Substitutions in a nanobody against methylthioribose-1-phosphate isomerase

The target was a bacterial methylthioribose-1-phosphate isomerase, with this sequence: MILGGDRVAANGDVANKLGTFALSVICKAYGVPFYSVVPVSTIDFSINDGSAIPIEEREAEEVTHVQGVQVAPSGMQVYNPAFDVTPHQNITGIITEKGIMYPPFKENIERIRNGETL

The starting nanobody, numbered sequentially along its chain, was: EVQLVESGGGLVEAGGSLRLSCVASGLTALIFGMAWFRQVPGQEREFVSHISWFYDPTYYADSVKGRFTISRDNAKNAMYLQMNELKPDDTAVYYCAAVVRYIQERDRAENYNFWGQGTQVTVSS

Here is the predicted structure of the unmutated complex.
Amino acid sequence: MILGGDRVAANGDVANKLGTFALSVICKAYGVPFYSVVPVSTIDFSINDGSAIPIEEREAEEVTHVQGVQVAPSGMQVYNPAFDVTPHQNITGIITEKGIMYPPFKENIERIRNGETL
Amino acid sequence: EVQLVESGGGLVEAGGSLRLSCVASGLTALIFGMAWFRQVPGQEREFVSHISWFYDPTYYADSVKGRFTISRDNAKNAMYLQMNELKPDDTAVYYCAAVVRYIQERDRAENYNFWGQGTQVTVSS
């Protein structure tokens, strides 16, 4: 199983779309490897774990308005949907342009932060 | 599916204490967080407390802060509510609830996916 990610905490917890956590649980139960594919820029070294990942609500007017006039259906998708958080314990590996990180994620993320090879 | 079973309810005098338990079974790996809600007949369910299953933060309704303590034992798939300094206003059916994803609005009953049958707590004056 290969999915993207919107943000990666320093311990390897991954924020992604709703349903990602449940899918990681199902994959683990069936012995299916679970990977997140992200650029290194998705890693937020200032966030220690997934409990601290901000789930920003996008301002509805920013998406729905031109010159202050609503241009999208009311209540549609413009609500910032809650992102899901997958604990690193359910992640087999994190694939980046700098290589694949395997557990321990915290140490390998720190190595990337320091410019070290994986 | 996740099944939730509450226990530990009963009759207690005002100022007394009770400890509620909730044991989860089935696909317990789906649990991301758990909560206690309570309901008086004719009223909507009221948030009491929430505990994260992977992280340390706990959350409480203002009406119970300092009197109630939520805790968990992940190895037993169990959540607990220690209720101290009980008041007649704490009389309600207490429900265990579980959520299968990260949520921010932990006090909203509609965010919870699985519910127990409830346990009665009655506080006499």

Every structure and outcome here was a computational prediction, and none came from an experiment.

We began with Leu30Asp+Phe54Arg+Tyr55His, which the prediction placed far below the parent, our best design at any given point. In the parent, Leu30 in CDR1 lay against the target's helical Ala22 and Val25. In CDR2, Phe54 rested on target Phe21 and Pro87, while Tyr55 hydrogen-bonded to target Asp13 and covered Asp49, Gly50 and Ser51. The mutant had no reliable pose. Putting charges on nonpolar surfaces was plausibly costly, but no single substitution could be blamed.

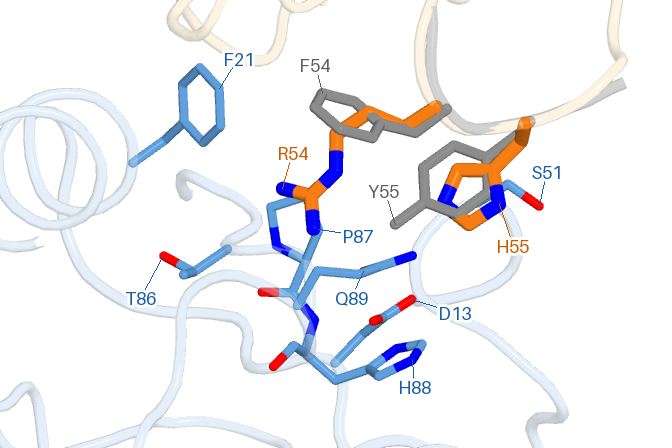
Tyr55His and Phe54Arg laid onto the parent's pose, with old side chains gray, new ones orange and target residues, including Asp13, Phe21 and Pro87, blue. Here and below, any dashes link polar atoms that lie close in one sampled model; only those that persist from model to model count as bonds in the text.

Glu105Arg, in CDR3, seemed to do little for predicted binding, so we kept the parent. Neither side chain held a steady contact, although the binder's Tyr102 gained a hydrogen bond to the backbone of target Ser51.

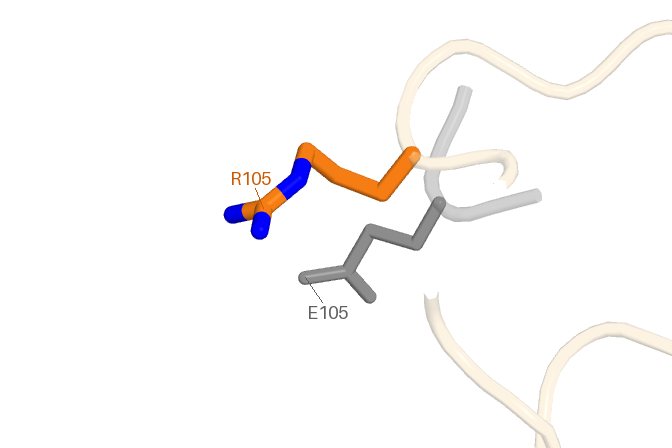
Glu105Arg, with no target residue near enough to draw.

Under Ala29Glu, the modelled interface became stronger, and this mutant became the parent. Alanine and glutamate alike only grazed target Phe21 and Val25 from CDR1, so the contacts did not explain the gain.

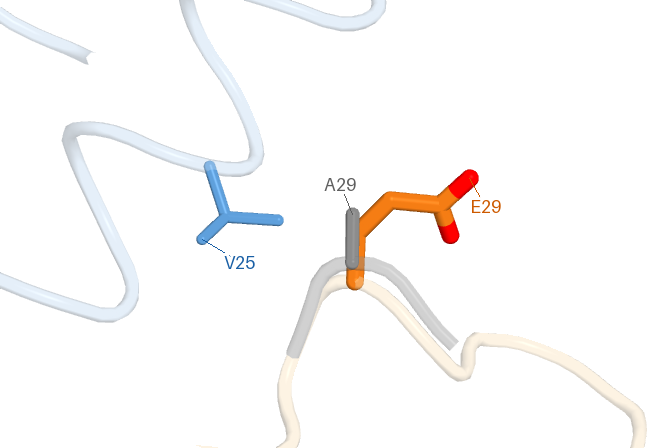
Ala29Glu beside target Val25.

With Phe54Tyr+Glu110Gln+Asn111Arg, predicted affinity rose, and all three were carried forward. Tyr54 kept the aromatic contact with target Phe21 and Pro87, while CDR3 positions 110 and 111 had no lasting contact before or after. The binder's Tyr102 settled against target Ser51 but lost a backbone hydrogen bond to Asp84. The added positive charge may have suited the nearby acidic surface, though we could not divide the credit.

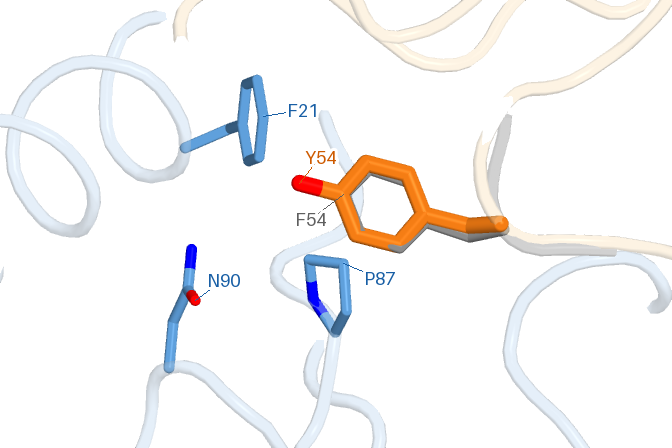
Phe54Tyr with target Phe21, Pro87 and Asn90.

Tyr54Phe+Val100Arg+Ile103Leu rendered the binder far less potent in the model, leaving no dependable pose. In the parent's CDR3, Val100 had just brushed target Phe21, and Ile103 had no regular partner. Since Phe54 had already been tolerated, suspicion fell on the other two, perhaps on a long, charged arginine crowding Phe21.

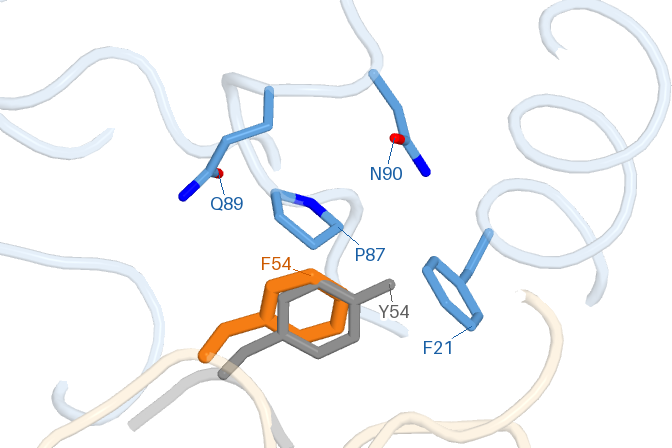
Tyr54Phe with target Phe21, Pro87, Gln89 and Asn90.

With Arg101Tyr, the binder was predicted to rank below the parent. This CDR3 arginine had lightly touched target Leu18, Phe21 and Asp84, whereas the tyrosine leaned on Tyr79. Gaining that contact was not enough, possibly because a rigid ring fitted less well than a flexible chain.

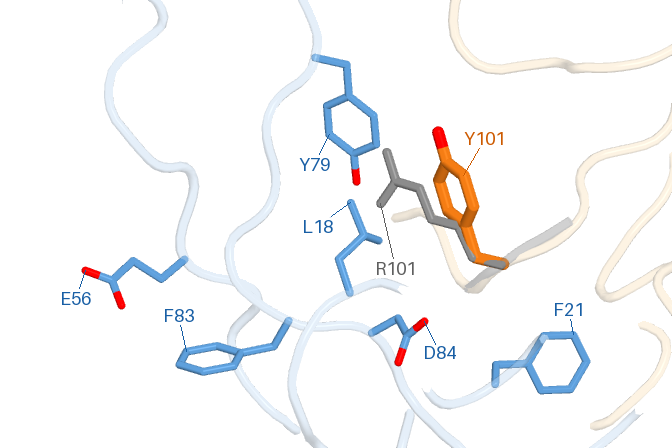
Arg101Tyr among target residues including Leu18, Phe21, Tyr79 and Asp84.

The calculation placed Leu30Met below the parent. Methionine met the same target residues as leucine, Ala22 and Val25. One inference was that the branched leucine fitted this small nonpolar patch more snugly.

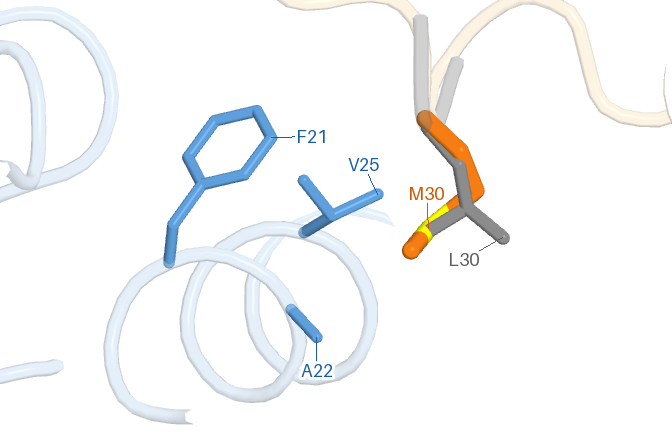
Leu30Met against target Phe21, Ala22 and Val25.

Leu30Thr+Tyr55Gly+Arg111Phe seemed to hurt predicted binding badly, and no trustworthy pose emerged. Threonine offered less nonpolar surface to target Ala22 and Val25, and glycine removed the side chain that had bonded to Asp13 and covered Asp49 through Ser51. Arg111 had held no steady contact. The first two were the likelier culprits, but neither was tested alone.

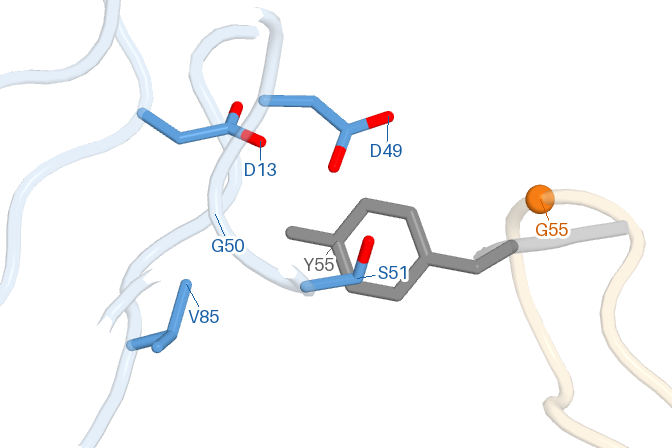
Tyr55Gly laid onto the parent's pose, with target Asp13, Asp49, Gly50, Ser51 and Val85.

Under Phe32Tyr, the computed interface became much weaker. Phe32, in CDR1, had sat against target Phe21 and Pro87. Tyrosine kept both, reached Val85 and hydrogen-bonded to its backbone, but the binder's Leu30 lost touch with target Ala22. Making room for the hydroxyl may have shifted the loop, so a new hydrogen bond was no guarantee of improvement.

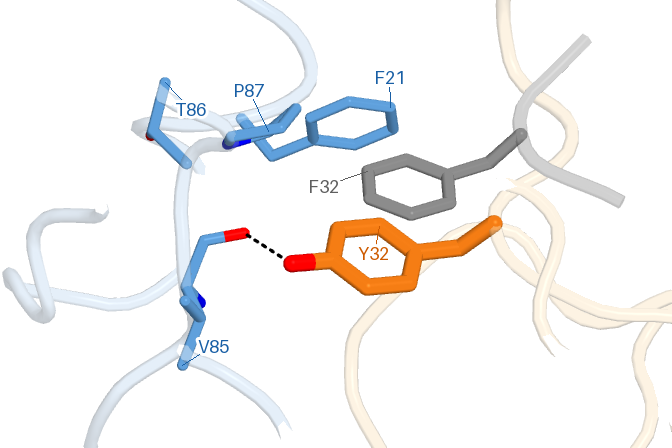
Phe32Tyr with target Phe21, Val85, Thr86 and Pro87.

With Tyr54His, predicted affinity fell sharply, and the model could not place the binder with confidence. Both phenylalanine and tyrosine had lain against target Phe21 and Pro87 from this position. Histidine's smaller, more polar ring was presumably a poor match for that hydrophobic pair.

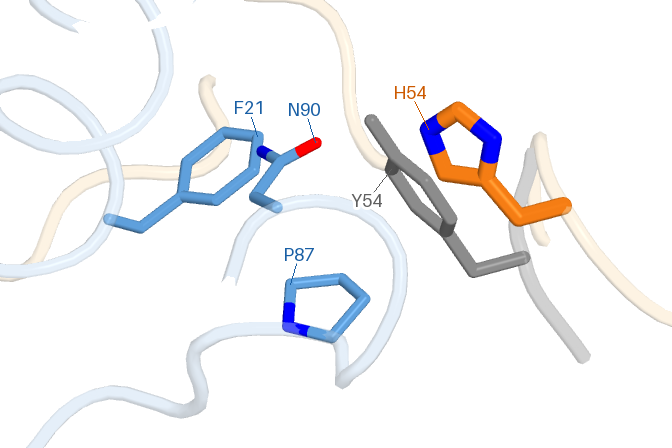
Tyr54His laid onto the parent's pose, with target Phe21, Pro87 and Asn90.

Glu105Tyr was expected to render the binder far less potent, again without a reliable pose. Glutamate had made no steady contact here, and arginine had been tolerated, so the contacts gave no explanation. Perhaps a bulky ring disturbed CDR3 where flexible, charged chains did not.

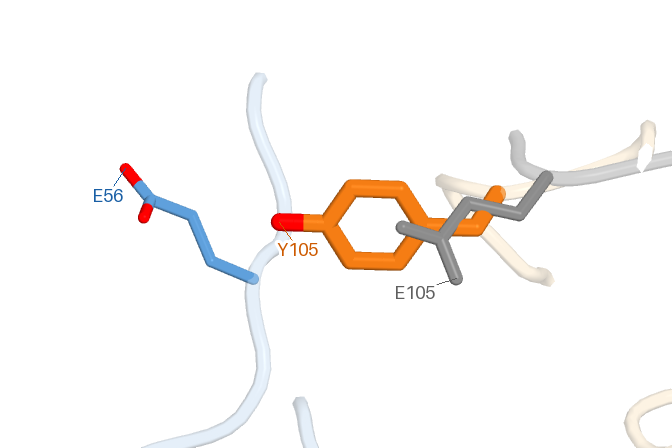
Glu105Tyr near target Glu56.

With Arg111Lys, the binder ranked alongside the parent in the prediction, and arginine stayed. Lysine formed a salt bridge to target Glu56, where arginine had lacked a steady partner. That brought no clear benefit, perhaps because water competes well for exposed charges.

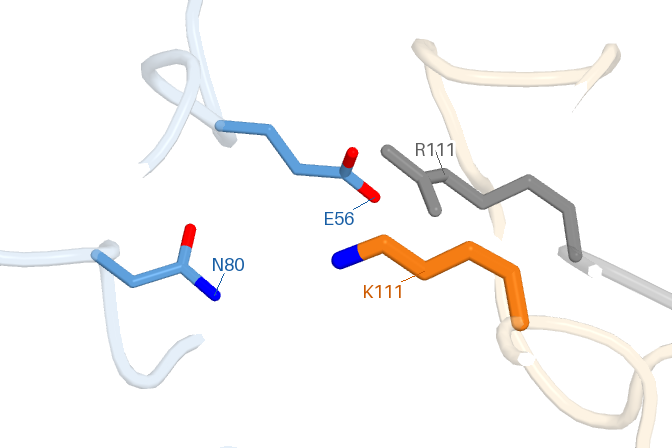
Arg111Lys with target Glu56 and Asn80.

The model placed Trp53Arg above the parent, and we carried it forward. Neither residue at this CDR2 position held a consistent contact with the target. The gain may have come indirectly, through loop shape or overall charge.

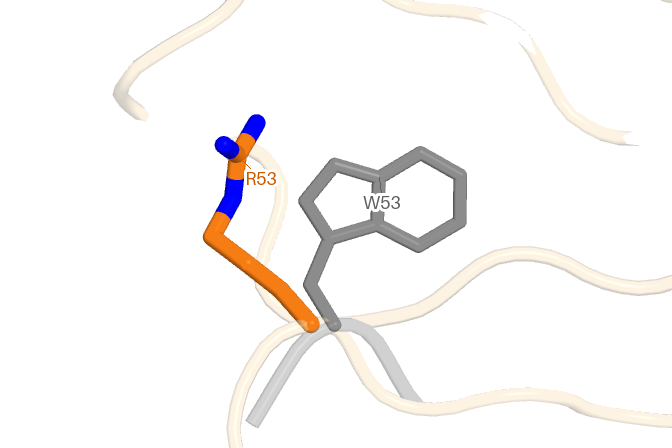
Trp53Arg, with no target residue within drawing range.

Phe32Leu seemed to do great harm to predicted binding, leaving no credible pose. Leucine was still hydrophobic, but lacked the flat ring that had met target Phe21 and Pro87. Taken with the tyrosine result, this suggested a site sensitive to exact shape.

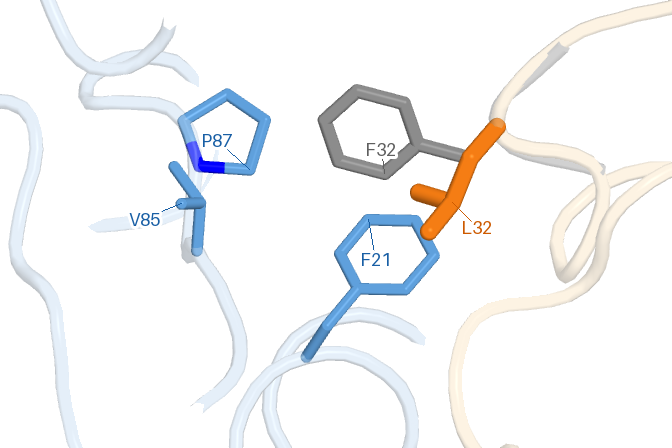
Phe32Leu laid onto the parent's pose, with target Phe21, Val85 and Pro87.

Under Arg101Met, the predicted interface became neither clearly stronger nor weaker, so the parent stood. By now Arg101 hydrogen-bonded to target Tyr79 and lay against both it and Pro81. Methionine contacted Leu18 and Tyr79 instead, while the binder's Arg111 gained a salt bridge to target Glu57. Since tyrosine had fared worse here, a long, flexible chain may have mattered more than charge.

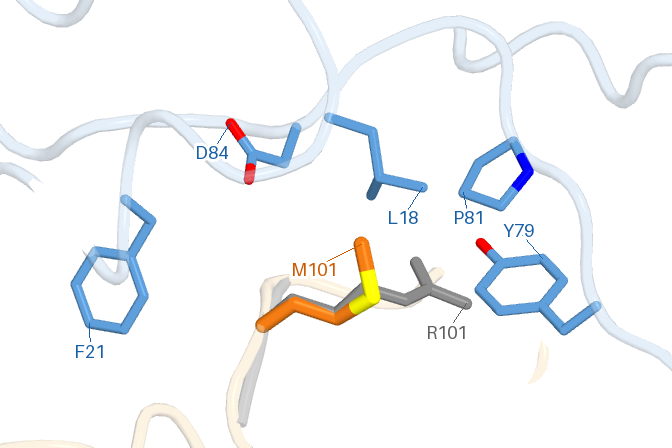
Arg101Met with target Leu18, Phe21, Tyr79, Pro81 and Asp84.

The best design overall therefore carried Ala29Glu+Trp53Arg+Phe54Tyr+Glu110Gln+Asn111Arg. It was predicted to bind far better than the starting nanobody, with moderate confidence in its interface. Its sequence was: EVQLVESGGGLVEAGGSLRLSCVASGLTELIFGMAWFRQVPGQEREFVSHISRYYDPTYYADSVKGRFTISRDNAKNAMYLQMNELKPDDTAVYYCAAVVRYIQERDRAQRYNFWGQGTQVTVSS

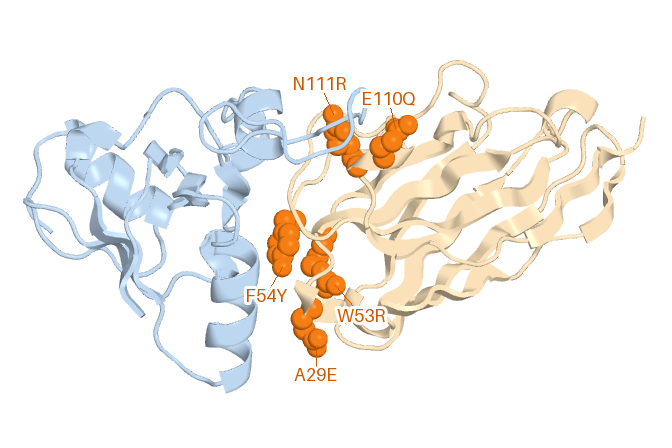
The whole final complex, with the target pale blue, the binder pale orange and side chains that differ from the start as orange spheres.

So what did this target want? The predictions favored a hydrophobic center, with the binder's Phe32 and a tyrosine or phenylalanine at 54 against target Phe21 and Pro87, and Leu30 against Ala22 and Val25. They also supported keeping Tyr55, with its hydrogen bond to target Asp13, although it was only ever replaced in combination.

In CDR3, the best model had Tyr102 against target Ser51, Ile55 and Val85, and Gln104 against Ile55, hydrogen-bonding to the backbones of Ser51 and Ile53 respectively; neither was varied. Position 101 did best with a long, flexible side chain beside target Tyr79, which Arg111 also touched. The binder's Glu105 remained near the like charge of target Glu57, although reversing it in an earlier parent had made little difference.

The predictions disfavored tyrosine or leucine at 32, histidine at 54, methionine at 30, and tyrosine at 101 or 105. They favored preserving the close-fitting center and varying its surroundings, where Glu29 and Arg53 each improved modelled binding without adding a firm contact of its own.